# A helical minibinder on a DUF3494 surface

The surface covered by this binder consists of one helix and several neighbouring loops, where exposed aromatic and aliphatic side chains lie among polar groups and an arginine. It belongs to a DUF3494 domain-containing protein from leotiomyceta. The binder, 74 residues long, lays two helices across it.

Target sequence: MGLAKTFGVLSYTTLTSTGATVVTGSCGTCPGTAITGFPPGLCTVSTSAGGTAACNAEFACLTAYNTALSNPSTSALPSPNLGGITLPPGVYTFPTSAVTLSGTLTLNGTANPNGQFIFKITSTFASAANSKVVRINGAQACNVYFVVRSSATIGQASAMQGNVLAYASISASNAASNRGTWCALNGAVTLINNKLTAQTTCST

Starting binder sequence: SREALRKRREEMKSDHTRKMDELLASLLASAASKGASSSALAALKEEYEKFKQAKLKFIDDNYDFLEEELRRRQ

Co-folded model of the target and the binder:
Amino acid sequence: MGLAKTFGVLSYTTLTSTGATVVTGSCGTCPGTAITGFPPGLCTVSTSAGGTAACNAEFACLTAYNTALSNPSTSALPSPNLGGITLPPGVYTFPTSAVTLSGTLTLNGTANPNGQFIFKITSTFASAANSKVVRINGAQACNVYFVVRSSATIGQASAMQGNVLAYASISASNAASNRGTWCALNGAVTLINNKLTAQTTCST
Amino acid sequence: SREALRKRREEMKSDHTRKMDELLASLLASAASKGASSSALAALKEEYEKFKQAKLKFIDDNYDFLEEELRRRQ
């Protein structure tokens, strides 16, 4: 994630929030210059609308997107739904272009606590209301990548973990949360009363 | 179709170029109005040209991939 890891959210066109969103970390957009809804939203470290910090971070997201896609797949999952399963570190593909998370995805770091969890999603990603990603046995949020070749939609009160790298846009419903970075590489990020925490602690 | 992908690629590259050029022009004007030296303005221009070129390459790489996928299906 490079320079993007200190950002909770990055967009290409606009970053928009409704309600009392809190980003623990930085917020940025590049080449767009519209960051709206802050206030009442808060970015605890900084905001960068078209500035060098945001542009460097967007470039780091683009690099992470390409690097994650370059990894050979290690397992093809049998279902488009990530809910109800426990996975070791690996590079995962799906039987469909659209992928969902309904229920709980458990990421187990036992095999390699520093291992990566990479989800290669060829179209859209959608998490259901109240869905969650949980980490066990040393799995680290900074090593989790949802690589989405279209857009990501994060459902109401969905508790996500990791880096969501979307080719197009990211939209979150009320009270959704994340530990990691959300990057929209060609579109917008739209937030509604969300709690996003940048992950700066995964390895130095 | 291959022609549709070529048109989309050029549209995305043109749009990105326009957005980056507009952003840079605004930043240069603002910095100049605040008394930035000619060397500071040149450094800013060079930095934002790097951002522009990196994304243009990304767009080309993505459409190269899509064209290859289309060829495999034909």
């Amino acid at each position: 994630m490079g320079l993007a890891k200190t950002f909770g959210v990055l967009s290409y066109t606009t970053l928009t929030s409704t309600g009392a969103t809190v980003v623990t970390g930085s917020c940025g957009t590049c080449p767009g210059t519209a960051i709206t809804g802050f206030p009442p939203g808060l970015c605890t470290v900084s905001t960068s609308a078209g500035g060098t910090a945001a542009c460097n971070a967007e470039f780091a997201c683009l690099t992470a997107y390409n690097t994650a896609l370059s990894n050979p797949s290690t397992s093809a999952l049998p279902s488009p739904n990530l809910g109800g399963i426990t996975l070791p570190p690996g590079v995962y593909t799906f039987p469909t272009s659209a992928v969902t998370l309904s229920g709980t995805l458990t990421l187990n770091g036992t095999a390699n606590p520093n291992g990566q969890f990479i989800f290669k999603i060829t179209s859209t990603f959608a998490s259901a209301a109240n869905s969650k990603v949980v980490r066990i046995n040393g799995a680290q949020a900074c090593n989790v990548y949802f690589v989405v070749r279209s857009s990501a939609t994060i459902g109401q009160a969905s508790a996500m973990q990791g880096n969501v790298l979307a080719y197009a846009s990211i939209s979150a419903s009320n009270a959704a949360s994340n530990r990691g970075t959300w990057c929209a590489l060609n579109g917008a990020v739209t937030l509604i009363n969300n709690k996003l925490t940048a992950q700066t602690t995964c390895s130095t | 179709s291959r022609e549709a992908l070529r048109k989309r690629r050029e549209e995305m590259k043109s749009d990105h170029t326009r957005k980056m050029d507009e952003l840079l022009a605004s930043l240069l004007a603002s910095a100049a109005s605040k008394g930035a030296s000619s060397s500071a303005l040149a450094a800013l221009k060079e930095e934002y040209e790097k951002f522009k070129q990196a994304k243009l390459k990304f767009i080309d790489d993505n459409y190269d991939f899509l064209e290859e996928e289309l060829r495999r299906r034909q």

At the outset, the binder's first helix runs past target Tyr167, Tyr12, Pro31 and Gly50. Its second follows the target helix from Thr52 to Asn66 and reaches loop residues including Arg149, Leu185 and Asn186.

All structures and outcomes here are computed predictions, not experimental results. Each candidate is made from, and compared with, the best design so far, called the parent.

## 1. Position 51

Methionine in place of Phe51, on the binder's second helix, is predicted to be helpful. The phenylalanine rests against target Cys55 and Asn56, whereas methionine lies against Cys55 and Phe59. Binder Lys55 gains contact with target Leu62, although hydrogen bonds to target Tyr167 and the Thr52 backbone are lost. A flexible chain may fit this helix face better than a rigid ring. The candidate becomes the parent.

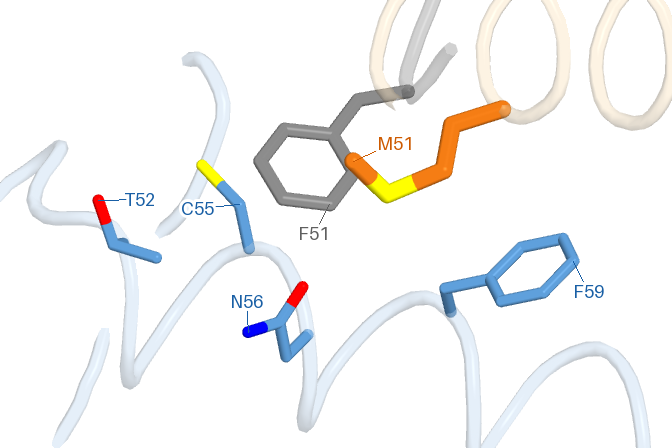
Methionine (orange) in place of binder Phe51 (gray), with target Thr52, Cys55, Asn56 and Phe59 in blue. Only one of the repeated predictions is pictured each time, with dashes for its possible hydrogen bonds; only those that persist from model to model count as bonds in the text.

## 2. Positions 47 and 54

Aspartate in place of Glu47, together with serine in place of Ala54, is predicted to be harmful. Shortening the acid removes a marginal contact with target Asn56. Serine still meets target Phe59, but brings a hydroxyl to a nonpolar contact. Either second-helix change could be responsible, and neither is kept.

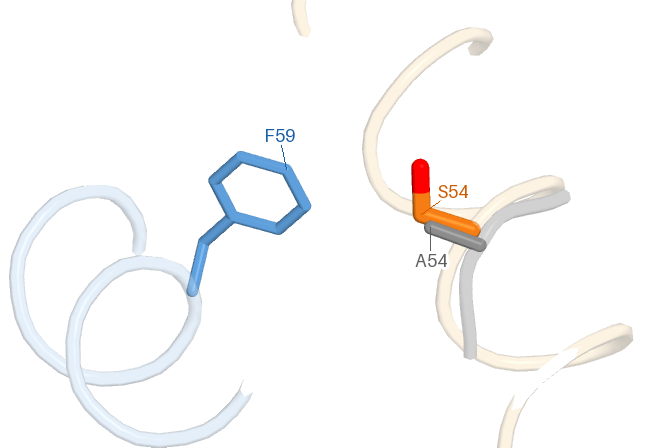
Serine in place of binder Ala54, beside target Phe59.

## 3. Position 62

Alanine in place of Asn62 is predicted to be very harmful, and the parent stands. The asparagine, late in the second helix, leans on target Tyr167. With alanine the binder cannot be placed reliably, so its contacts are unknown. A methyl group may be too small to support this end of the interface.

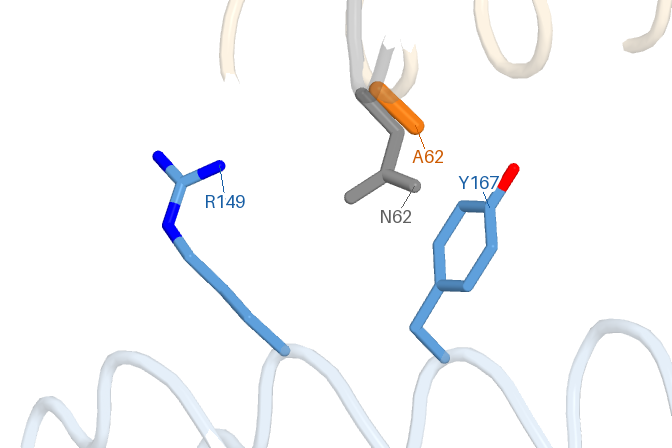
Alanine in place of binder Asn62, laid onto the parent's pose, with target Arg149 and Tyr167.

## 4. Position 16

On the first helix, lysine in place of His16 is predicted to be severely harmful. Histidine both lies against target Tyr12 and hydrogen-bonds to it, while the lysine candidate has no dependable modelled position. A compact polar ring plausibly supplies a geometry that a long, charged chain cannot. His16 stays.

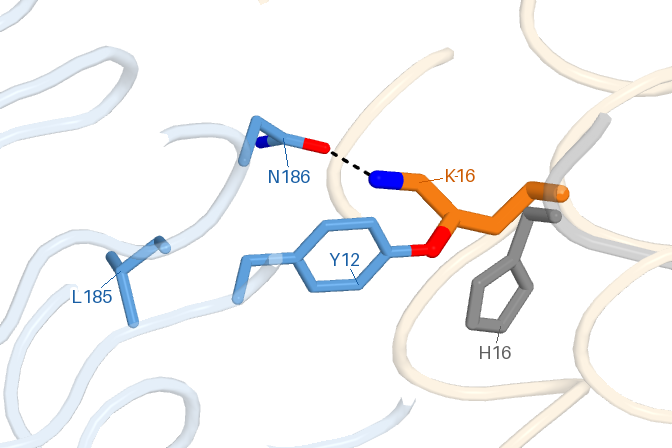
Lysine in place of binder His16, with target Tyr12, Leu185 and Asn186.

## 5. Positions 27 and 58

Valine in place of Leu27 and isoleucine in place of Phe58 are predicted to be very harmful together, and both are dropped. Neither residue at position 27 holds a lasting contact with the target. On the second helix, Phe58 nestles among target Leu62, Tyr65, Asn66, Tyr167 and Leu185, of which isoleucine retains only Leu62. That loss is a plausible cause, but both new residues branch at the beta carbon, which helices tend to disfavor, and their effects are not separated.

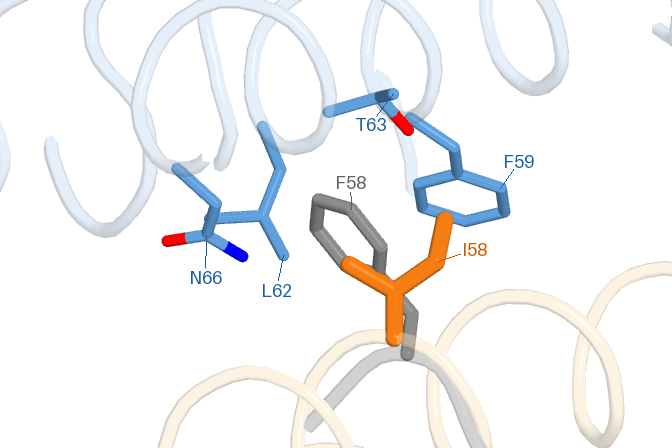
Isoleucine in place of binder Phe58, with the parent laid onto the new pose, near target Phe59, Leu62, Thr63 and Asn66.

## 6. Positions 20 and 48

Combining alanine in place of Met20 with phenylalanine in place of Tyr48 is predicted to be harmful. Alanine gives up the methionine's contact with target Pro31, and the ring at position 48, formerly seated against target Cys55, now only grazes it. Binder Phe58 also loses target Asn66. Packing appears to loosen on both helices, so neither substitution can be singled out. The parent is unchanged.

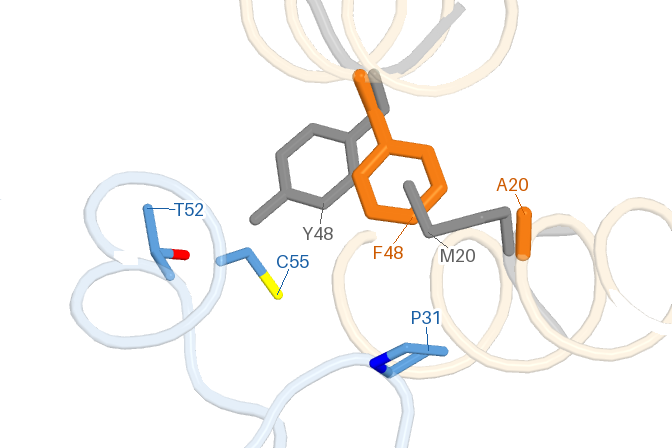
Phenylalanine in place of binder Tyr48 and alanine in place of Met20, with target Pro31, Thr52 and Cys55.

## 7. Position 27

Glutamate in place of Leu27 is predicted to be helpful and is carried forward. Where leucine has no persistent partner, glutamate reaches from the first helix to hydrogen-bond with target Thr52. Binder Tyr48 also bonds to Thr52, and binder Glu47 to target Asn56. These polar links seem to outweigh the packing lost between binder Met20 and target Pro31, and between Tyr48 and target Cys55.

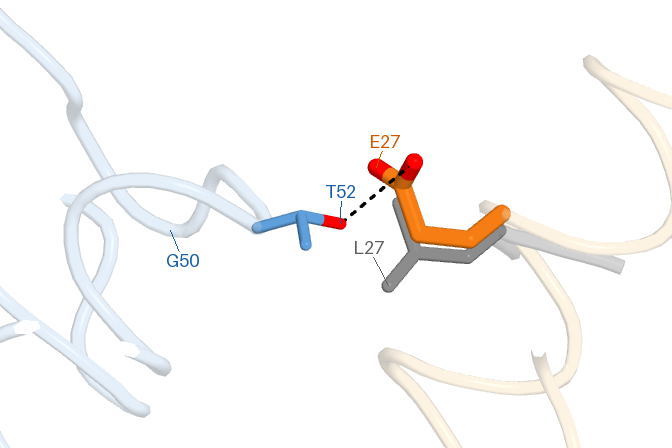
Glutamate in place of binder Leu27, with target Gly50 and Thr52.

## 8. Position 62

Glutamine in place of Asn62 is predicted to be harmless, leaving the design about level with its parent. The longer amide keeps the contact with target Tyr167 and adds hydrogen bonds to the backbone and side chain of target Arg149. The contacts do not explain why this brings no advantage. The substitution is not adopted here.

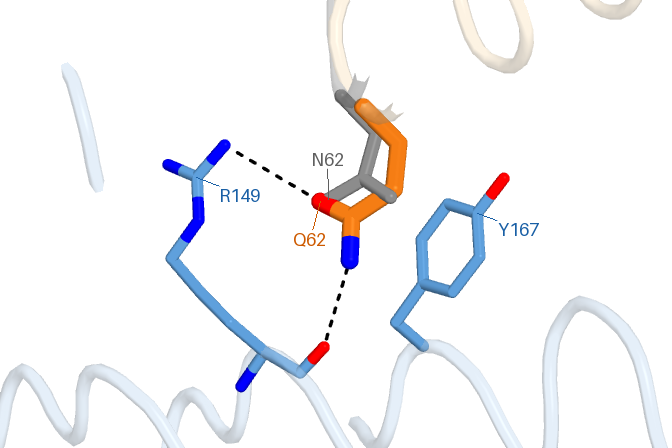
Glutamine in place of binder Asn62, with target Arg149 and Tyr167.

## 9. Position 27

Arginine in place of Glu27 is predicted to be strongly harmful. It preserves a hydrogen bond to target Thr52 and also presses against that residue, but the bonds from binder Glu47 to target Asn56 and from binder Tyr48 to Thr52 disappear. Its greater length or reversed charge may disturb the neighbouring polar network. The parent keeps glutamate.

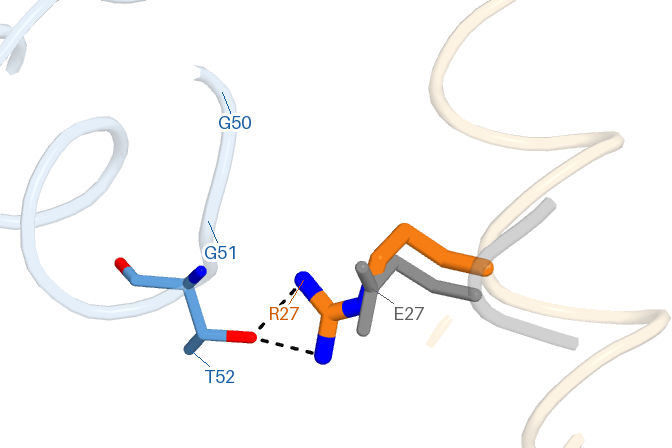
Arginine in place of binder Glu27, with target Gly50, Gly51 and Thr52.

## 10. Position 55

Isoleucine in place of Lys55, on the second helix, is predicted to be very harmful and is discarded. Lysine runs alongside target Tyr12 and Leu62 and hydrogen-bonds to target Asn186 and the Leu185 backbone. No trustworthy arrangement of the complex emerges with isoleucine, whose shorter, branched side chain cannot form such bonds.

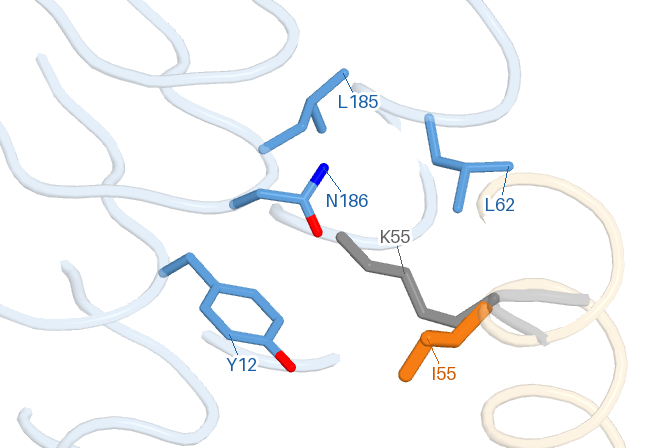
Isoleucine in place of binder Lys55, laid onto the parent's pose, with target Tyr12, Leu62, Leu185 and Asn186.

## 11. Positions 20 and 62

Tryptophan in place of Met20, paired with glutamine in place of Asn62, is predicted to be helpful, and both enter the parent. Methionine only brushes target Cys30 and Pro31, whereas the broad indole settles against both and reaches Cys55. Glutamine again keeps target Tyr167 and bonds to Arg149. Binder Tyr48 regains target Cys55 as binder Met51 loses it, and binder Glu47 releases target Asn56.

Because glutamine alone is neutral in the same parent, the gain appears to require tryptophan, perhaps to fill space that methionine leaves open. The two substitutions may still cooperate.

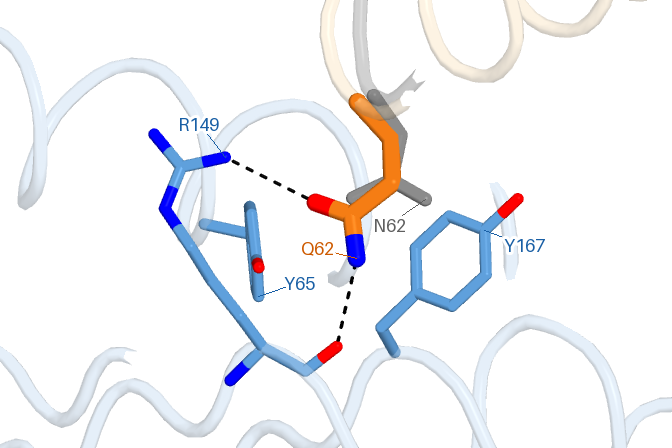
Glutamine in place of binder Asn62, with target Tyr65, Arg149 and Tyr167.

## 12. Position 55

Glutamine in place of Lys55 is predicted to be severely harmful, so lysine remains. Glutamine preserves the contact with target Tyr12 and the hydrogen bonds to Asn186 and the Leu185 backbone, but misses Leu62. Contacts along the first helix also shift: binder His16 and Trp20 gain bonds to target Asn186 and Tyr12, respectively, while binder Met12, Lys19 and Glu27 lose target Asn186, Pro31 and Thr52. Hydrogen bonding alone seems insufficient here, and lysine's reach or charge probably matters too.

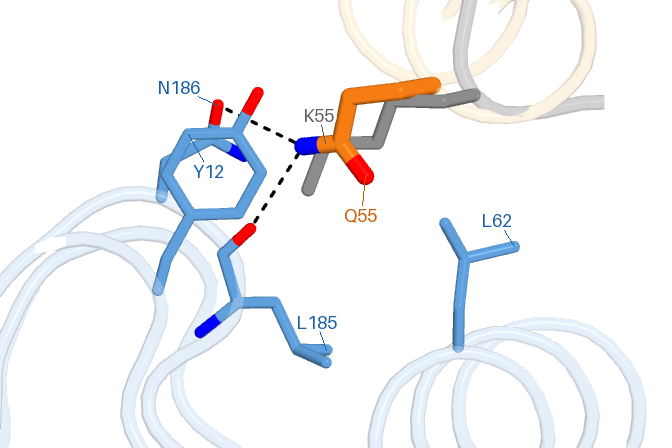
Glutamine in place of binder Lys55, with target Tyr12, Leu62, Leu185 and Asn186.

## 13. Position 27

Leucine in place of Glu27, a return to the starting residue, is predicted to be helpful and gives the new parent. Nonpolar contact with target Thr52 replaces the hydrogen bond. Binder Tyr48 moves its own bond from Thr52 to target Asn56, binder Met51 also meets Asn56, and binder Leu23 reaches target Cys55.

The opposite exchange is favored in candidate 7, before the binder carries Trp20 and Gln62. Those residues may seat the helix so that leucine finds a partner, which shows why a preference is worth retesting after other positions change.

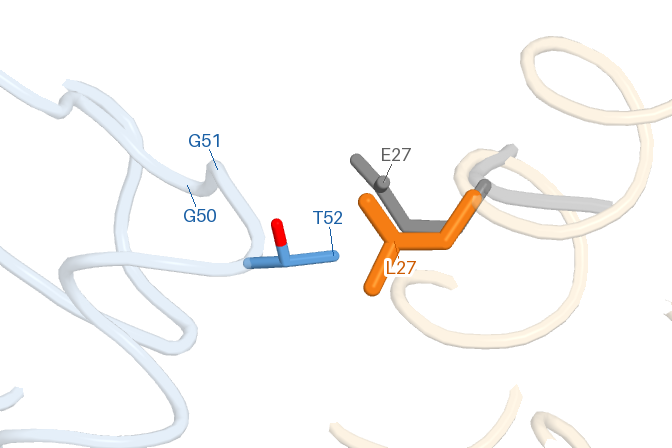
Leucine in place of binder Glu27, with target Gly50, Gly51 and Thr52.

## 14. Position 23

Glutamine in place of Leu23 is predicted to be harmless, with no clear gain, and is not retained. Both first-helix side chains touch target Pro31 and Gly50. Glutamine trades contact with target Cys55 for a hydrogen bond to the Gly50 backbone, while binder Leu27 picks up target Gly51. The exchanges seem roughly to cancel.

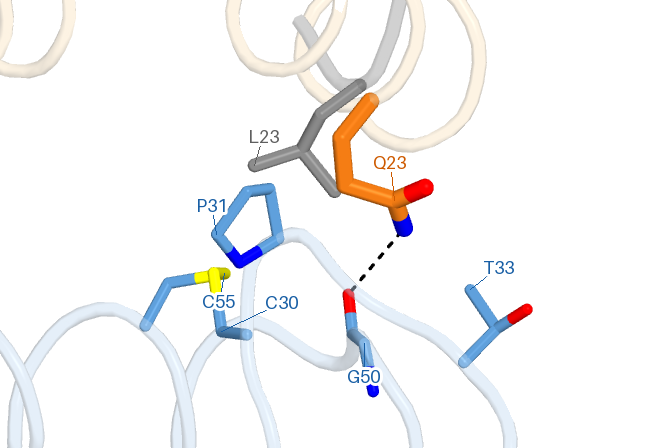
Glutamine in place of binder Leu23, with target Cys30, Pro31, Thr33, Gly50 and Cys55.

## 15. Position 58

With leucine in place of Phe58, the predicted effect is neutral, and the parent stands. Leucine holds target Leu62, Tyr65, Tyr167 and Leu185, giving up Asn66. Elsewhere, binder Lys19 leaves target Pro31, and binder Tyr48 loses its bond to target Asn56. An aromatic ring thus appears dispensable. Leucine branches farther from the backbone than isoleucine, which may let it fill more of this site.

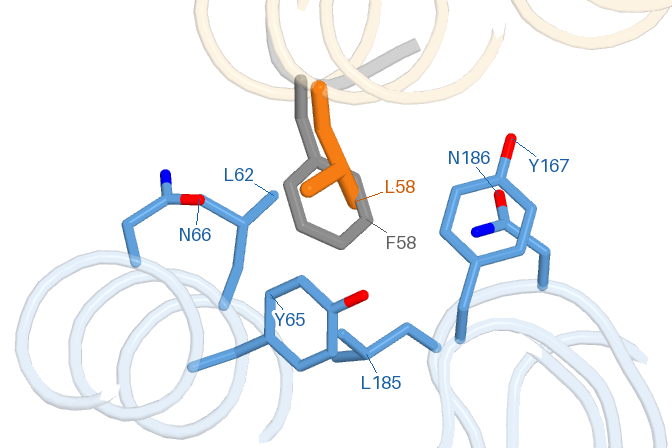
Leucine in place of binder Phe58, with target Leu62, Tyr65, Asn66, Tyr167, Leu185 and Asn186.

## 16. Position 51

Tyrosine in place of Met51 is predicted to be very harmful. It keeps target Phe59 and turns the contact with target Asn56 into a hydrogen bond. However, binder Tyr48 loses its own bond to Asn56, and binder Leu23 and Leu27 part from target Cys55 and Thr52. As with the original phenylalanine, a rigid ring may fit poorly here. Methionine is retained.

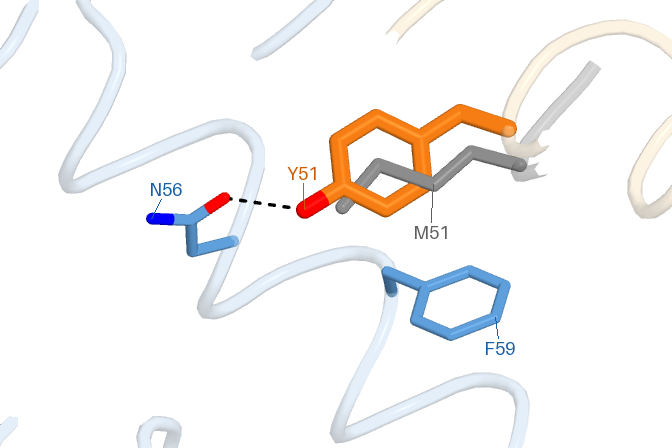
Tyrosine in place of binder Met51, with target Asn56 and Phe59.

## 17. Position 55

Leucine in place of Lys55 is predicted to be strongly harmful and is set aside. Of lysine's target partners only Tyr12 remains, with Leu62, Leu185 and Asn186 all lost. Binder Leu23, Leu27 and Tyr48 also lose their respective links to target Cys55, Thr52 and Asn56. Hydrophobic bulk apparently cannot replace a long chain with a charged tip.

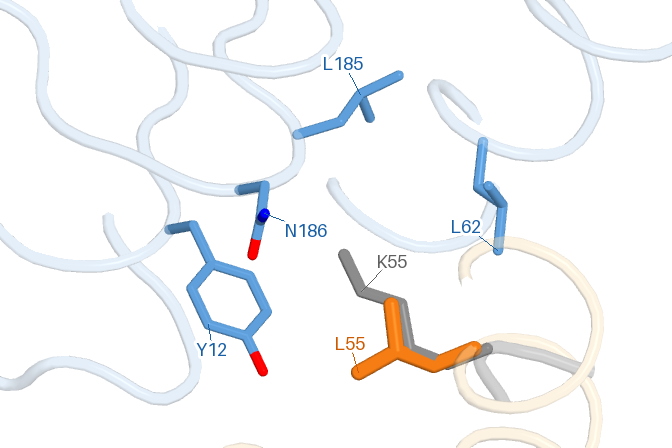
Leucine in place of binder Lys55, with target Tyr12, Leu62, Leu185 and Asn186.

## 18. Position 65

Toward the end of the second helix, glutamate in place of Phe65 is predicted to be harmful. Phenylalanine covers target Thr122 and Arg149. Glutamate stays against Arg149 and forms a salt bridge with it, but loses Thr122. The ion pair may not repay the lost ring surface and the cost of shedding water from the charges. Phe65 is kept.

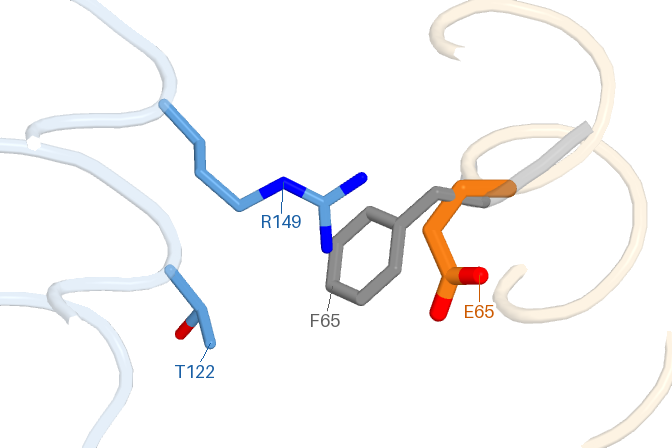
Glutamate in place of binder Phe65, with target Thr122 and Arg149.

## The resulting design

The best design is candidate 13: SREALRKRREEMKSDHTRKWDELLASLLASAASKGASSSALAALKEEYEKMKQAKLKFIDDQYDFLEEELRRRQ

It carries tryptophan in place of Met20, methionine in place of Phe51 and glutamine in place of Asn62. It is predicted to be far better than the starting binder, and its interface is modelled with confidence.

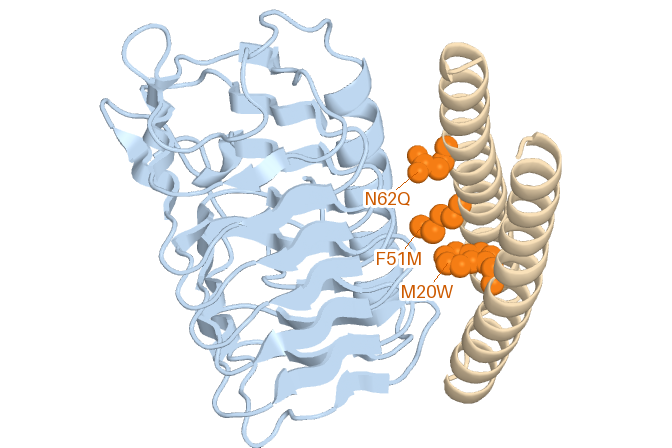
The whole final complex, with the target in pale blue, the binder in pale orange and side chains that differ from the start as orange spheres.

## What this target wants from a binder

Around target Tyr12, Leu185 and Asn186, the predictions favor binder residues that combine close packing with hydrogen bonding: His16 and Lys55. Around target Cys30, Pro31 and the adjacent helix, they favor a large ring at binder position 20, flexible methionine at 51 and, in this setting, leucine at 27. Binder Tyr48 and Ala54 complete that face, although each is tested only in a paired substitution.

Binder position 58 accepts phenylalanine or leucine, and 23 accepts leucine or glutamine. Beside target Arg149 and Tyr167, the predictions favor an amide at binder position 62 and phenylalanine at 65.

They disfavor isoleucine, leucine or glutamine at binder position 55, lysine at 16, alanine at 62, arginine at 27, aromatic rings at 51 and glutamate at 65. An added hydrogen bond or salt bridge does not by itself improve the predicted outcome, and has to be weighed against the contacts it displaces across both helices.